Mutating a minibinder against a Leptospirillum DUF5069 protein

The target is a DUF5069 domain-containing protein from Leptospirillum.

Target sequence: MAHDRSGGKVGTTEVPGAAPFRPRNGRLRAGGLPWLARMIDKGRAFRSGTLGDYAFPCSMDLDLLRYLGMEPEAFLALLDLCPQEQTLLETLGIESRPSSEKSLWAEVFEVRHARLLNELDKEEQDERIGNTK

Starting binder sequence: MSEEERRLEEVDEKLEKFAKENEGGEEAVYDVYSAVAETDSPRAFVKRVSGVDEEDAKEILKILMEHPEEVVRNQAEFFYRKVFGN

In silico complex, binder last:
Amino acid sequence: MAHDRSGGKVGTTEVPGAAPFRPRNGRLRAGGLPWLARMIDKGRAFRSGTLGDYAFPCSMDLDLLRYLGMEPEAFLALLDLCPQEQTLLETLGIESRPSSEKSLWAEVFEVRHARLLNELDKEEQDERIGNTK
Amino acid sequence: MSEEERRLEEVDEKLEKFAKENEGGEEAVYDVYSAVAETDSPRAFVKRVSGVDEEDAKEILKILMEHPEEVVRNQAEFFYRKVFGN
């Protein structure tokens, strides 16, 4: 009677997956913006049906999309038109935005989402030294 | 009062009632709500809520499925399905 317990705690659920999709880290910058690299990876995986257990759009994606001034569907359409990341960054106009504007947004974003970003950094570090479960 | 404010008040009232009626309910509501809002995978979600009673987590997620913000509703439904299979 494996699943009827009242009062049981939510535990880590083992979800084995083949060659699992893994997006780039949340603090990795593309065009000077955190999260954009991760959002690009998730968006492409969403379009190819390989997103697996990741969410798109999540709250962090929407925060970045609000800064970029676009809806999730528009971003996905742009990904389809720009298979190379550099072309995407140019089309988004990332390089034309003032560096101080991007830096301020990035600072606020990283403070707001620090808990998740730190967890993702730890996951990446653990995988590099072989501690990943 | 706007429609969105009215919907949020209803969700907040249900969350507050849950928190008062259940042992550890305030911590459970914080943990589940923040995990819905602040993670992008079931693995990260489960880590955040691993100490929360399973039945409590399910109930809080159901309340959040009525949230006025679409992303909160969608994330609550997504995590419920991925973690609990419904």
């Amino acid at each position: 009677m494996a699943h009827d317990r009242s009062g049981g705690k939510v535990g880590t659920t083992e979800v084995p997956g083949a060659a699992p999709f893994r997006p780039r880290n949340g603090r990795l910058r593309a065009g000077g913006l955190p999260w954009l690299a991760r959002m690009i990876d998730k968006g492409r995986a969403f379009r190819s049906g390989t997103l697996g257990d990741y969410a798109f759009p999540c709250s962090m994606d929407l925060d970045l999309l609000r800064y970029l001034g676009m809806e999730p569907e528009a971003f996905l359409a742009l990904l389809d038109l720009c298979p190379q990341e550099q072309t995407l960054l140019e089309t988004l106009g990332i390089e034309s935005r003032p560096s101080s504007e991007k830096s301020l947004w990035a600072e606020v974003f990283e403070v707001r989402h620090a808990r998740l970003l730190n967890e993702l950094d730890k996951e990446e570090q653990d995988e590099r030294i072989g501690n990943t479960k | 009062m706007s429609e969105e404010e009215r919907r949020l008040e209803e969700v907040d009232e249900k969350l507050e009632k849950f928190a008062k009626e259940n042992e550890g309910g305030e911590e459970a509501v914080y943990d589940v709500y923040s995990a819905v809002a602040e993670t992008d995978s079931p693995r990260a979600f489960v880590k955040r809520v691993s100490g929360v009673d399973e039945e409590d987590a399910k109930e809080i997620l159901k309340i959040l499925m009525e949230h006025p913000e679409e992303v909160v509703r969608n994330q609550a439904e997504f995590f419920y399905r991925k973690v609990f299979g419904n």

Every structure and every effect on binding described here is computed, and none is measured.

Round 1. The binder's aspartate 53 is mutated to glutamate. This loop residue only grazes the target's Ser6, Gly8 and Lys9. Predicted binding is essentially unchanged. The longer side chain rests against Lys9 and forms a salt bridge with it, but that pairing seems to add little. The starting sequence remains the working design.

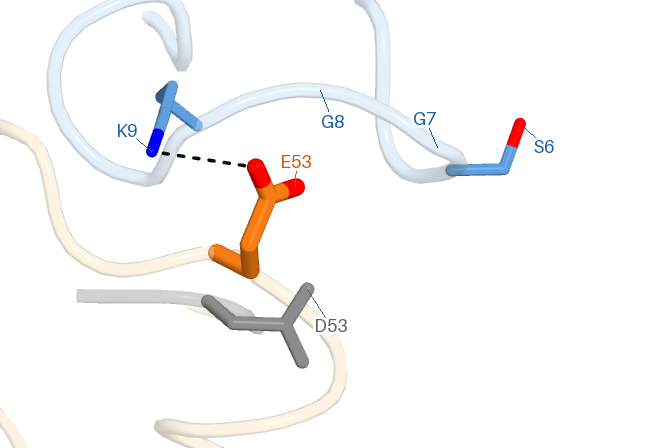
Aspartate 53 to glutamate near the target's Ser6, Gly8 and Lys9, with the old side chain gray, the new one orange and target residues blue. These views use one predicted model apiece and draw its polar contacts as dashes; the text counts only contacts that most of the models share.

Round 2. Lysine 20 goes to glutamate, alanine 37 to leucine and aspartate 53 to glutamate. Lys20 has no lasting target contact, Ala37 hydrogen-bonds through its backbone to the target's Ser59, and Asp53 grazes the target as before. The calculation favors this combination, which becomes the working design. Leu37 keeps the backbone bond and neither glutamate holds a contact, so the contacts do not explain the gain.

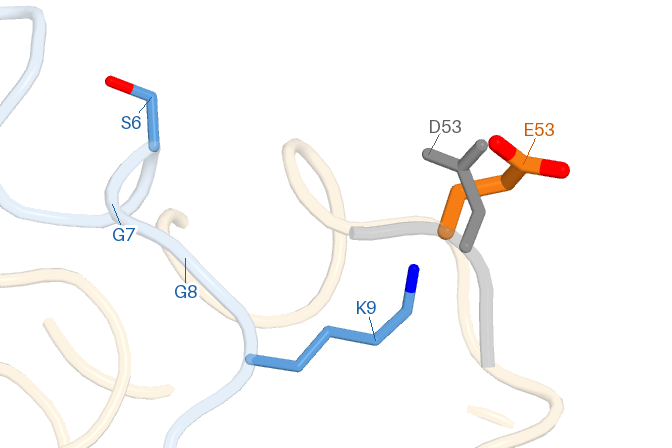
Aspartate 53 to glutamate, with target residues Ser6 through Lys9.

Round 3. The mutations are arginine 48 to tryptophan, phenylalanine 78 to valine and lysine 82 to tryptophan. Arg48 lies against the target's like-charged Arg115 and pairs with its Glu119. Phe78 rests on the target's Ala55, while Lys82 bonds to the target's Gly52 backbone and pairs with its Asp53. Predicted binding is weaker, and the set is dropped. Trp48 contacts Arg115 and Leu116, Trp82 lies on Asp53, and Val78 hardly reaches the target. The added packing probably cannot replace the lost charge pairs and phenyl ring.

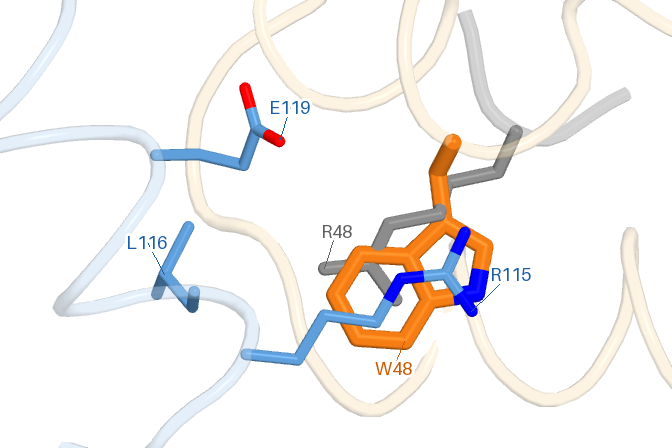
Arginine 48 to tryptophan, with the target's Arg115, Leu116 and Glu119.

Round 4. Lysine 47 changes to tyrosine, valine 71 to threonine and phenylalanine 84 to tyrosine. Lys47 brushes the target's Glu123, Val71 sits against its Leu62, and Phe84 has no persistent contact. The variant is strongly disfavored by the calculation and discarded. No reliable bound arrangement emerges. A hydroxyl at position 71 may suit the leucine surface poorly, though the other mutations could equally be responsible.

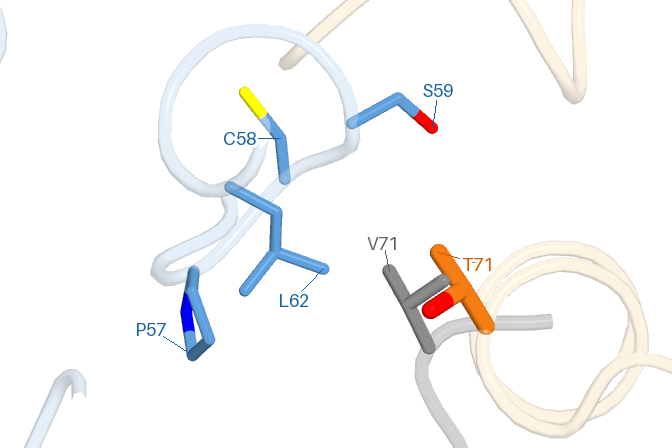
Valine 71 to threonine, with the target's Pro57, Cys58, Ser59 and Leu62.

Round 5. Aspartate 40 becomes threonine and lysine 47 becomes alanine. From its loop, Asp40 contacts the target's Trp35 and Cys58, forms salt bridges with Arg38 and Lys42, and bonds backbone to backbone with Ala55. Lys47 brushes the target's Glu123. Predicted binding is much weaker, so neither mutation is kept. The model cannot place the binder with confidence. Removing an acid from between basic target residues is a plausible cause, although it is not tested alone.

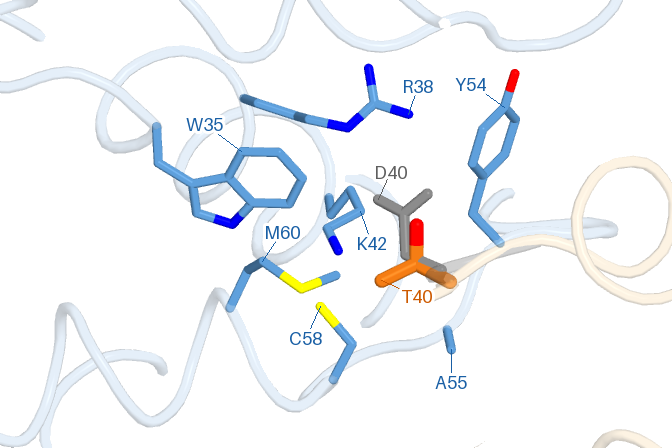
Aspartate 40 to threonine, overlaid on the earlier pose, with the target's Trp35, Arg38, Lys42 and Ala55.

Round 6. Alanine 57, in the binder's fourth helix and without a regular target contact, is mutated to leucine. The calculation strongly disfavors it, and alanine stays. No dependable docking is found. Interface contacts offer no explanation, but the larger side chain may crowd the binder's own helices.

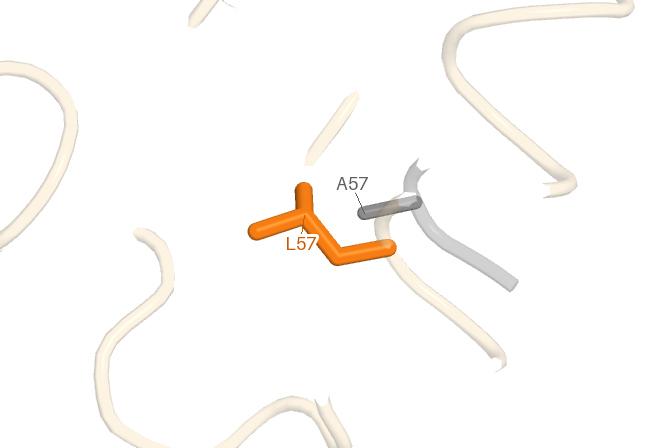
Alanine 57 to leucine, with no target residue near enough to draw.

Round 7. This round combines aspartate 40 to asparagine, arginine 48 to tyrosine and asparagine 86 to aspartate. Asp40 pairs with the target's Arg38 and Lys42, Arg48 pairs with its Glu119, and the terminal Asn86 holds no contact. Much weaker binding is predicted, and the working design stands. The binder's placement becomes uncertain. Asparagine keeps aspartate's shape without its charge, hinting that charge matters at position 40, but Arg48 loses its charge too.

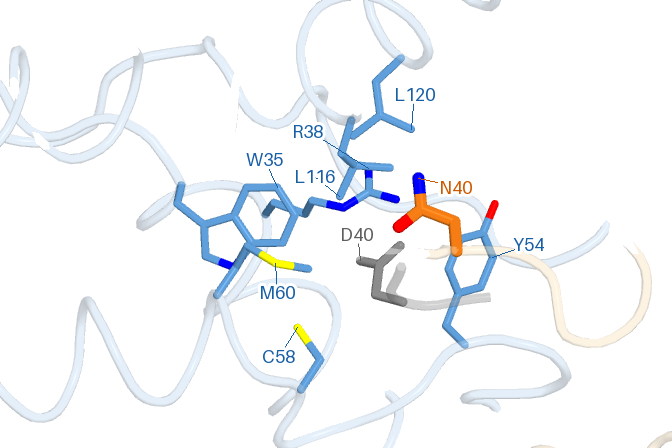
Aspartate 40 to asparagine, overlaid on the earlier pose, with the target's Trp35, Arg38, Tyr54 and Cys58.

Round 8. Valine 36 goes to isoleucine, leucine 37 to phenylalanine and arginine 48 to phenylalanine. Val36 grazes the target's Ser59, Leu37 bonds to that serine through its backbone, and Arg48 meets the target's Arg115 and Glu119. The set is heavily disfavored by the calculation and left behind. There is no trustworthy complex to inspect. Extra bulk near Ser59 or the loss of the partner for Glu119 could be the cause.

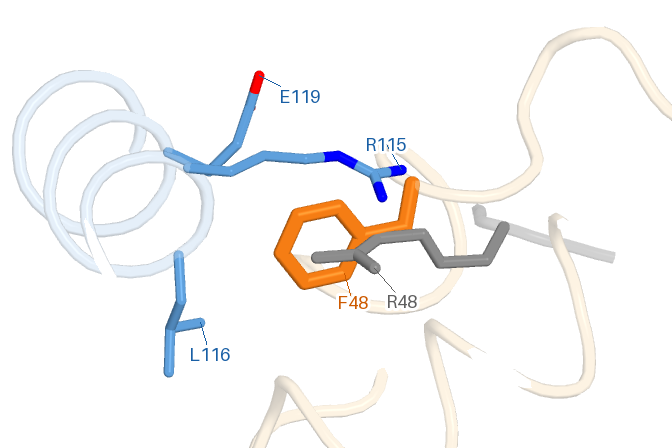
Arginine 48 to phenylalanine, with the target's Arg115, Leu116 and Glu119.

Round 9. Glutamine 75, which lies against the target's Cys58 from the binder's fifth helix, changes to tryptophan. Predicted binding is far weaker, and glutamine is retained. The model finds no convincing pose. Since this is the only mutation, the likely reading is that a large, rigid ring does not fit well against this target loop.

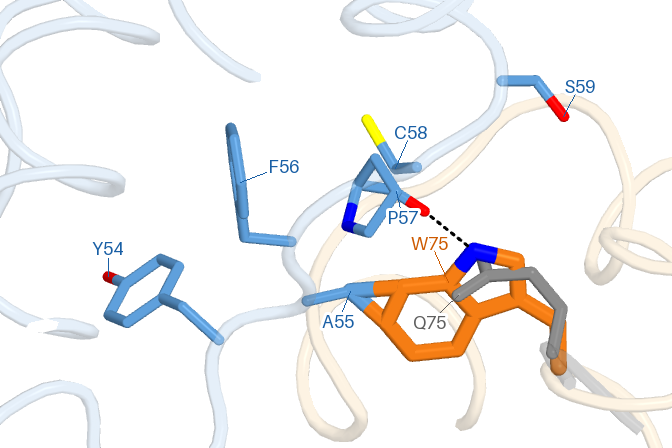
Glutamine 75 to tryptophan, with target residues Tyr54 through Ser59.

Round 10. Valine 36, lightly touching the target's Ser59 from the second helix, is mutated to proline. The calculation disfavors the change, which is not kept. Pro36 still grazes Ser59. The binder's Lys82 gains packing against the target's Asp53, but Gln75 loses its contact with the target's Cys58. Proline lacks the backbone hydrogen a helix needs and may distort the binder here.

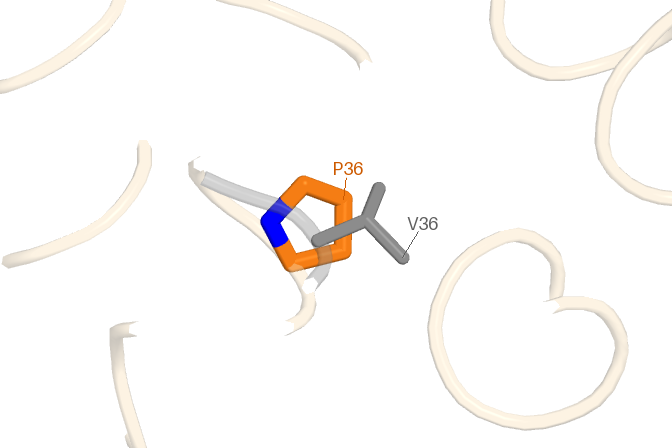
Valine 36 to proline, with the old binder overlaid on the new pose and no target residue near enough to draw.

Round 11. The mutations are leucine 37 to proline, phenylalanine 78 to proline and phenylalanine 84 to tyrosine. Leu37 has its backbone bond to the target's Ser59, Phe78 rests on the target's Ala55, and Phe84 holds no contact. Predicted binding is much weaker, and all are discarded. No credible docking remains. Both prolines fall in helices that face the target, so backbone disruption is a reasonable guess.

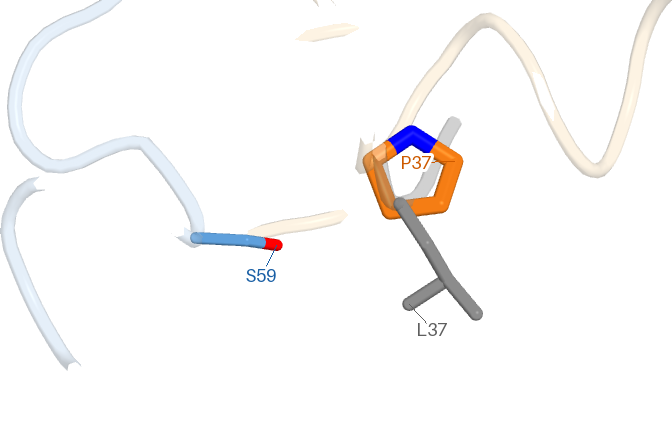
Leucine 37 to proline, with the target's Ser59.

Round 12. Alanine 44, in the third helix with no consistent target contact, becomes serine. This mutation is strongly favored by the calculation and enters the working design. Ser44 lightly touches the target's Leu116, Leu120 and Glu123. A small polar side chain may fit this partly oily, partly charged helix face, though such faint contacts hardly account for the size of the gain.

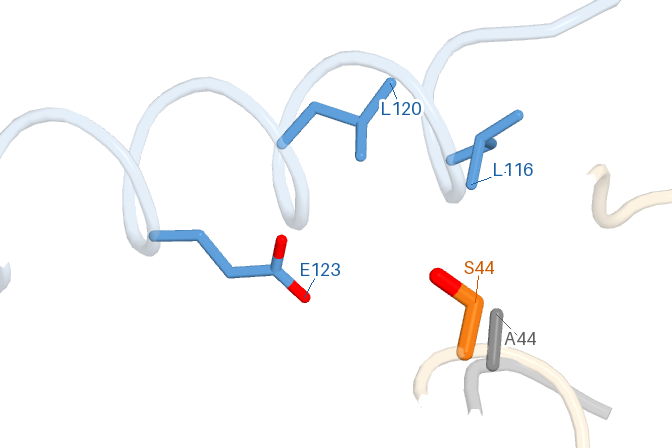
Alanine 44 to serine, with the target's Leu116, Leu120 and Glu123.

Round 13. Leucine 37 changes to tyrosine, arginine 43 to leucine and lysine 82 to arginine. Leu37 bonds to the target's Ser59, Arg43 skims its Glu123, and Lys82 engages its Gly52 backbone and Asp53. Far weaker binding is predicted, so the working design is unchanged. Tyr37 and Arg82 preserve the earlier bonds, and Leu43 gives up only a marginal contact. The contacts leave this loss unexplained.

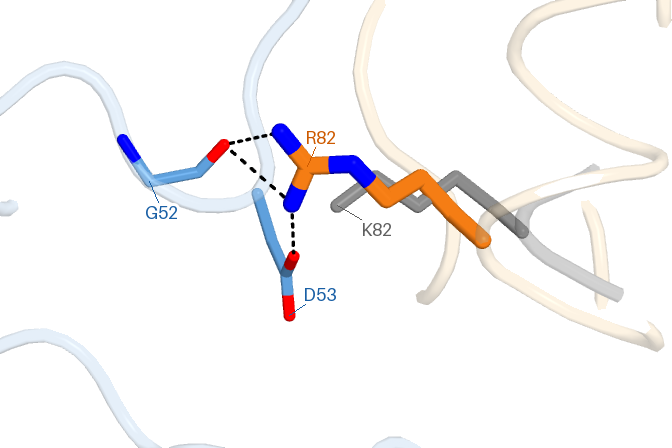
Lysine 82 to arginine, with the target's Gly52 and Asp53.

Round 14. Proline 42 goes to valine and aspartate 56 to serine. Pro42 sits against the target's Asp53 from the start of the third helix, and Asp56 has no lasting contact. Predicted binding is much stronger, and both mutations are carried forward. Val42 keeps the packing and adds a backbone-to-backbone hydrogen bond with Asp53, while Ser56 holds no contact. The binder's Arg43 now lies against the target's Glu123 and pairs with its Glu127. Valine supplies the backbone hydrogen that proline lacks, an appealing explanation, though the mutations are not separated.

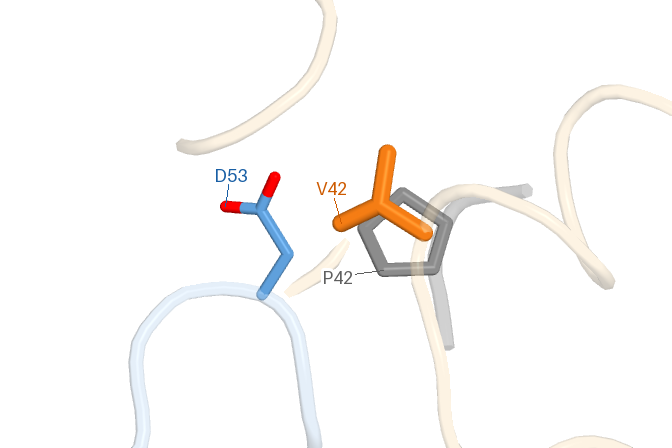
Proline 42 to valine, with the target's Asp53.

Round 15. The mutations are arginine 43 to tyrosine and glutamine 75 to tyrosine. Arg43 forms salt bridges with the target's Glu123 and Glu127, close to its like-charged Arg22, and Gln75 contacts the target's Cys58. The calculation strongly disfavors the pair, which is dropped. Tyr43 lies on Glu123, while Tyr75 contacts the target's Ala55 and Pro57 and bonds to the Pro57 backbone. The binder's Lys47 loses a salt bridge to Glu123, and its Val71 loses contact with Cys58. Together with round 9, this suggests that a ring at position 75 upsets the surrounding fit.

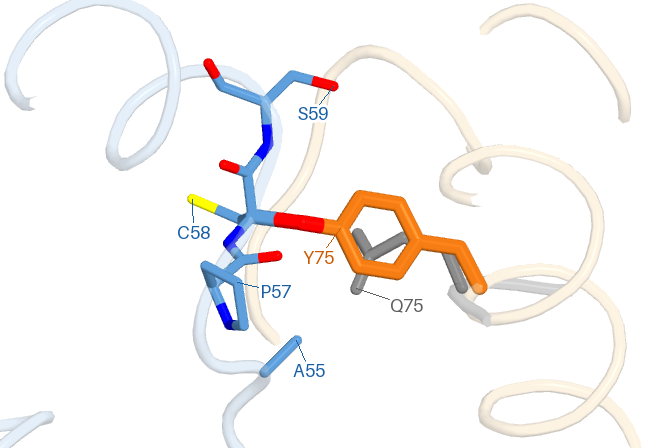
Glutamine 75 to tyrosine, with the target's Ala55, Pro57, Cys58 and Ser59.

Round 16. Aspartate 40 becomes glycine and serine 41 becomes aspartate. Asp40 pairs with the target's Arg38 and Lys42, and Ser41 rests on its Tyr54. Predicted binding is much weaker, and the original residues stay. The model no longer settles on a pose. An acid one position along apparently cannot stand in for Asp40, and glycine may also loosen the loop.

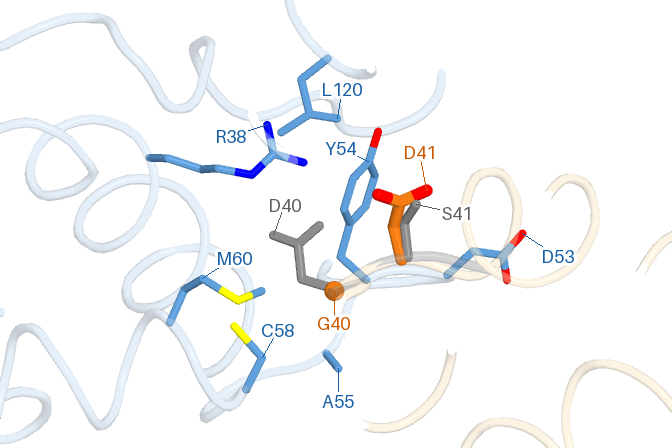
Aspartate 40 to glycine and serine 41 to aspartate, overlaid on the earlier pose, with the target's Arg38, Asp53, Tyr54 and Ala55.

Round 17. Arginine 43, paired with the target's Glu123 and Glu127 and near its Arg22, is mutated to serine. The calculation is about neutral, and the working design keeps arginine. Ser43 has no stable target contact. The salt bridges therefore seem to contribute little overall, perhaps because repulsion from Arg22 offsets them.

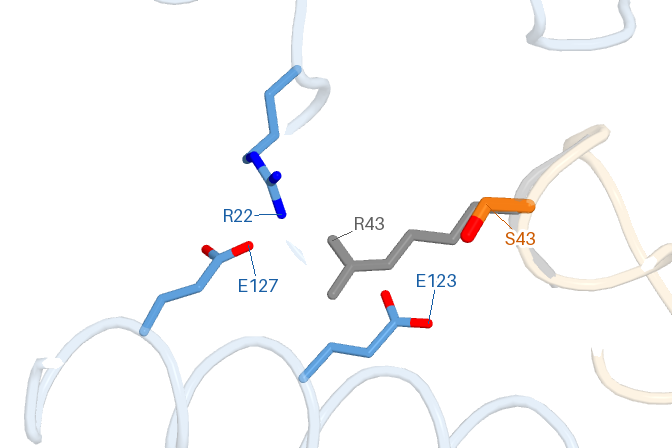
Arginine 43 to serine, with the target's Arg22, Glu123 and Glu127.

Round 18. Glutamate 38 goes to serine, arginine 48 to glutamate and phenylalanine 78 to valine. Glu38 skims the target's Met60, Arg115 and Leu116, Arg48 meets its Arg115 and Glu119, and Phe78 covers its Asp53, Tyr54 and Ala55. The variant is strongly disfavored by the calculation and is not kept. The binder shifts, Ser38 still grazes Met60 and Leu116, and Val78 loses contact. Glu48 pairs with Arg115 but sits near the like-charged Glu119. Reversing the charge probably trades one repulsion for another, while valine seems too short to replace the ring.

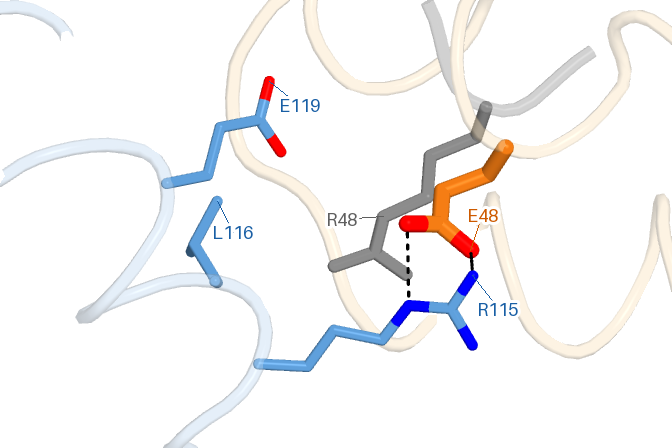
Arginine 48 to glutamate, with the target's Arg115, Leu116 and Glu119.

The best design overall comes from round 14. It carries lysine 20 to glutamate, alanine 37 to leucine, proline 42 to valine, alanine 44 to serine, aspartate 53 to glutamate and aspartate 56 to serine. Its predicted binding is much stronger than that of the starting design, and its interface is modelled with confidence.

Final binder sequence: MSEEERRLEEVDEKLEKFAEENEGGEEAVYDVYSAVLETDSVRSFVKRVSGVEEESAKEILKILMEHPEEVVRNQAEFFYRKVFGN

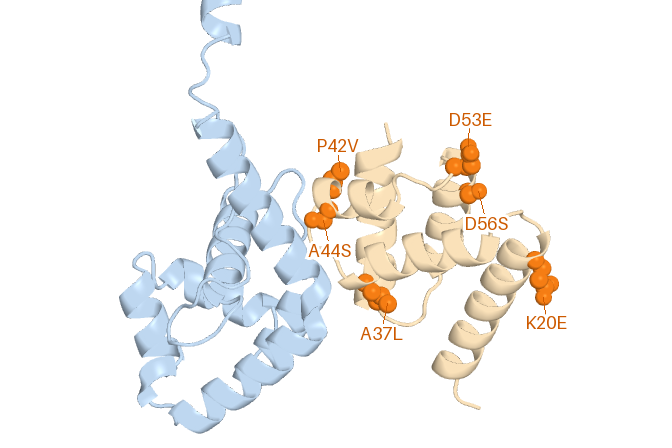
The whole final complex, with the target pale blue, the binder pale orange and side chains that differ from the start as orange spheres.

Against this target, the predictions favor an acid at binder position 40, where aspartate meets the target's Arg38 and Lys42. Every variant replacing it fares badly, though each carries other mutations. They also favor backbone hydrogen bonds from binder positions 37, 40 and 42 to the target's Ser59, Ala55 and Asp53, respectively. Facing the target's helix around Leu116 to Glu123, small, polar Ser44 is the one gain traced to a single mutation. The binder's Lys47 and Arg48 supply positive charge there, while its Arg43 appears dispensable.

On the binder's fifth helix, the predictions favor keeping nonpolar Val71 against the target's Cys58 and Leu62, slender Gln75 against Cys58, aromatic Phe78 over Asp53 to Ala55, and basic Lys82 beside Asp53, although only position 75 is tested alone. They disfavor large rings at position 75, leucine in place of Ala57, and new prolines in the helices that face the target.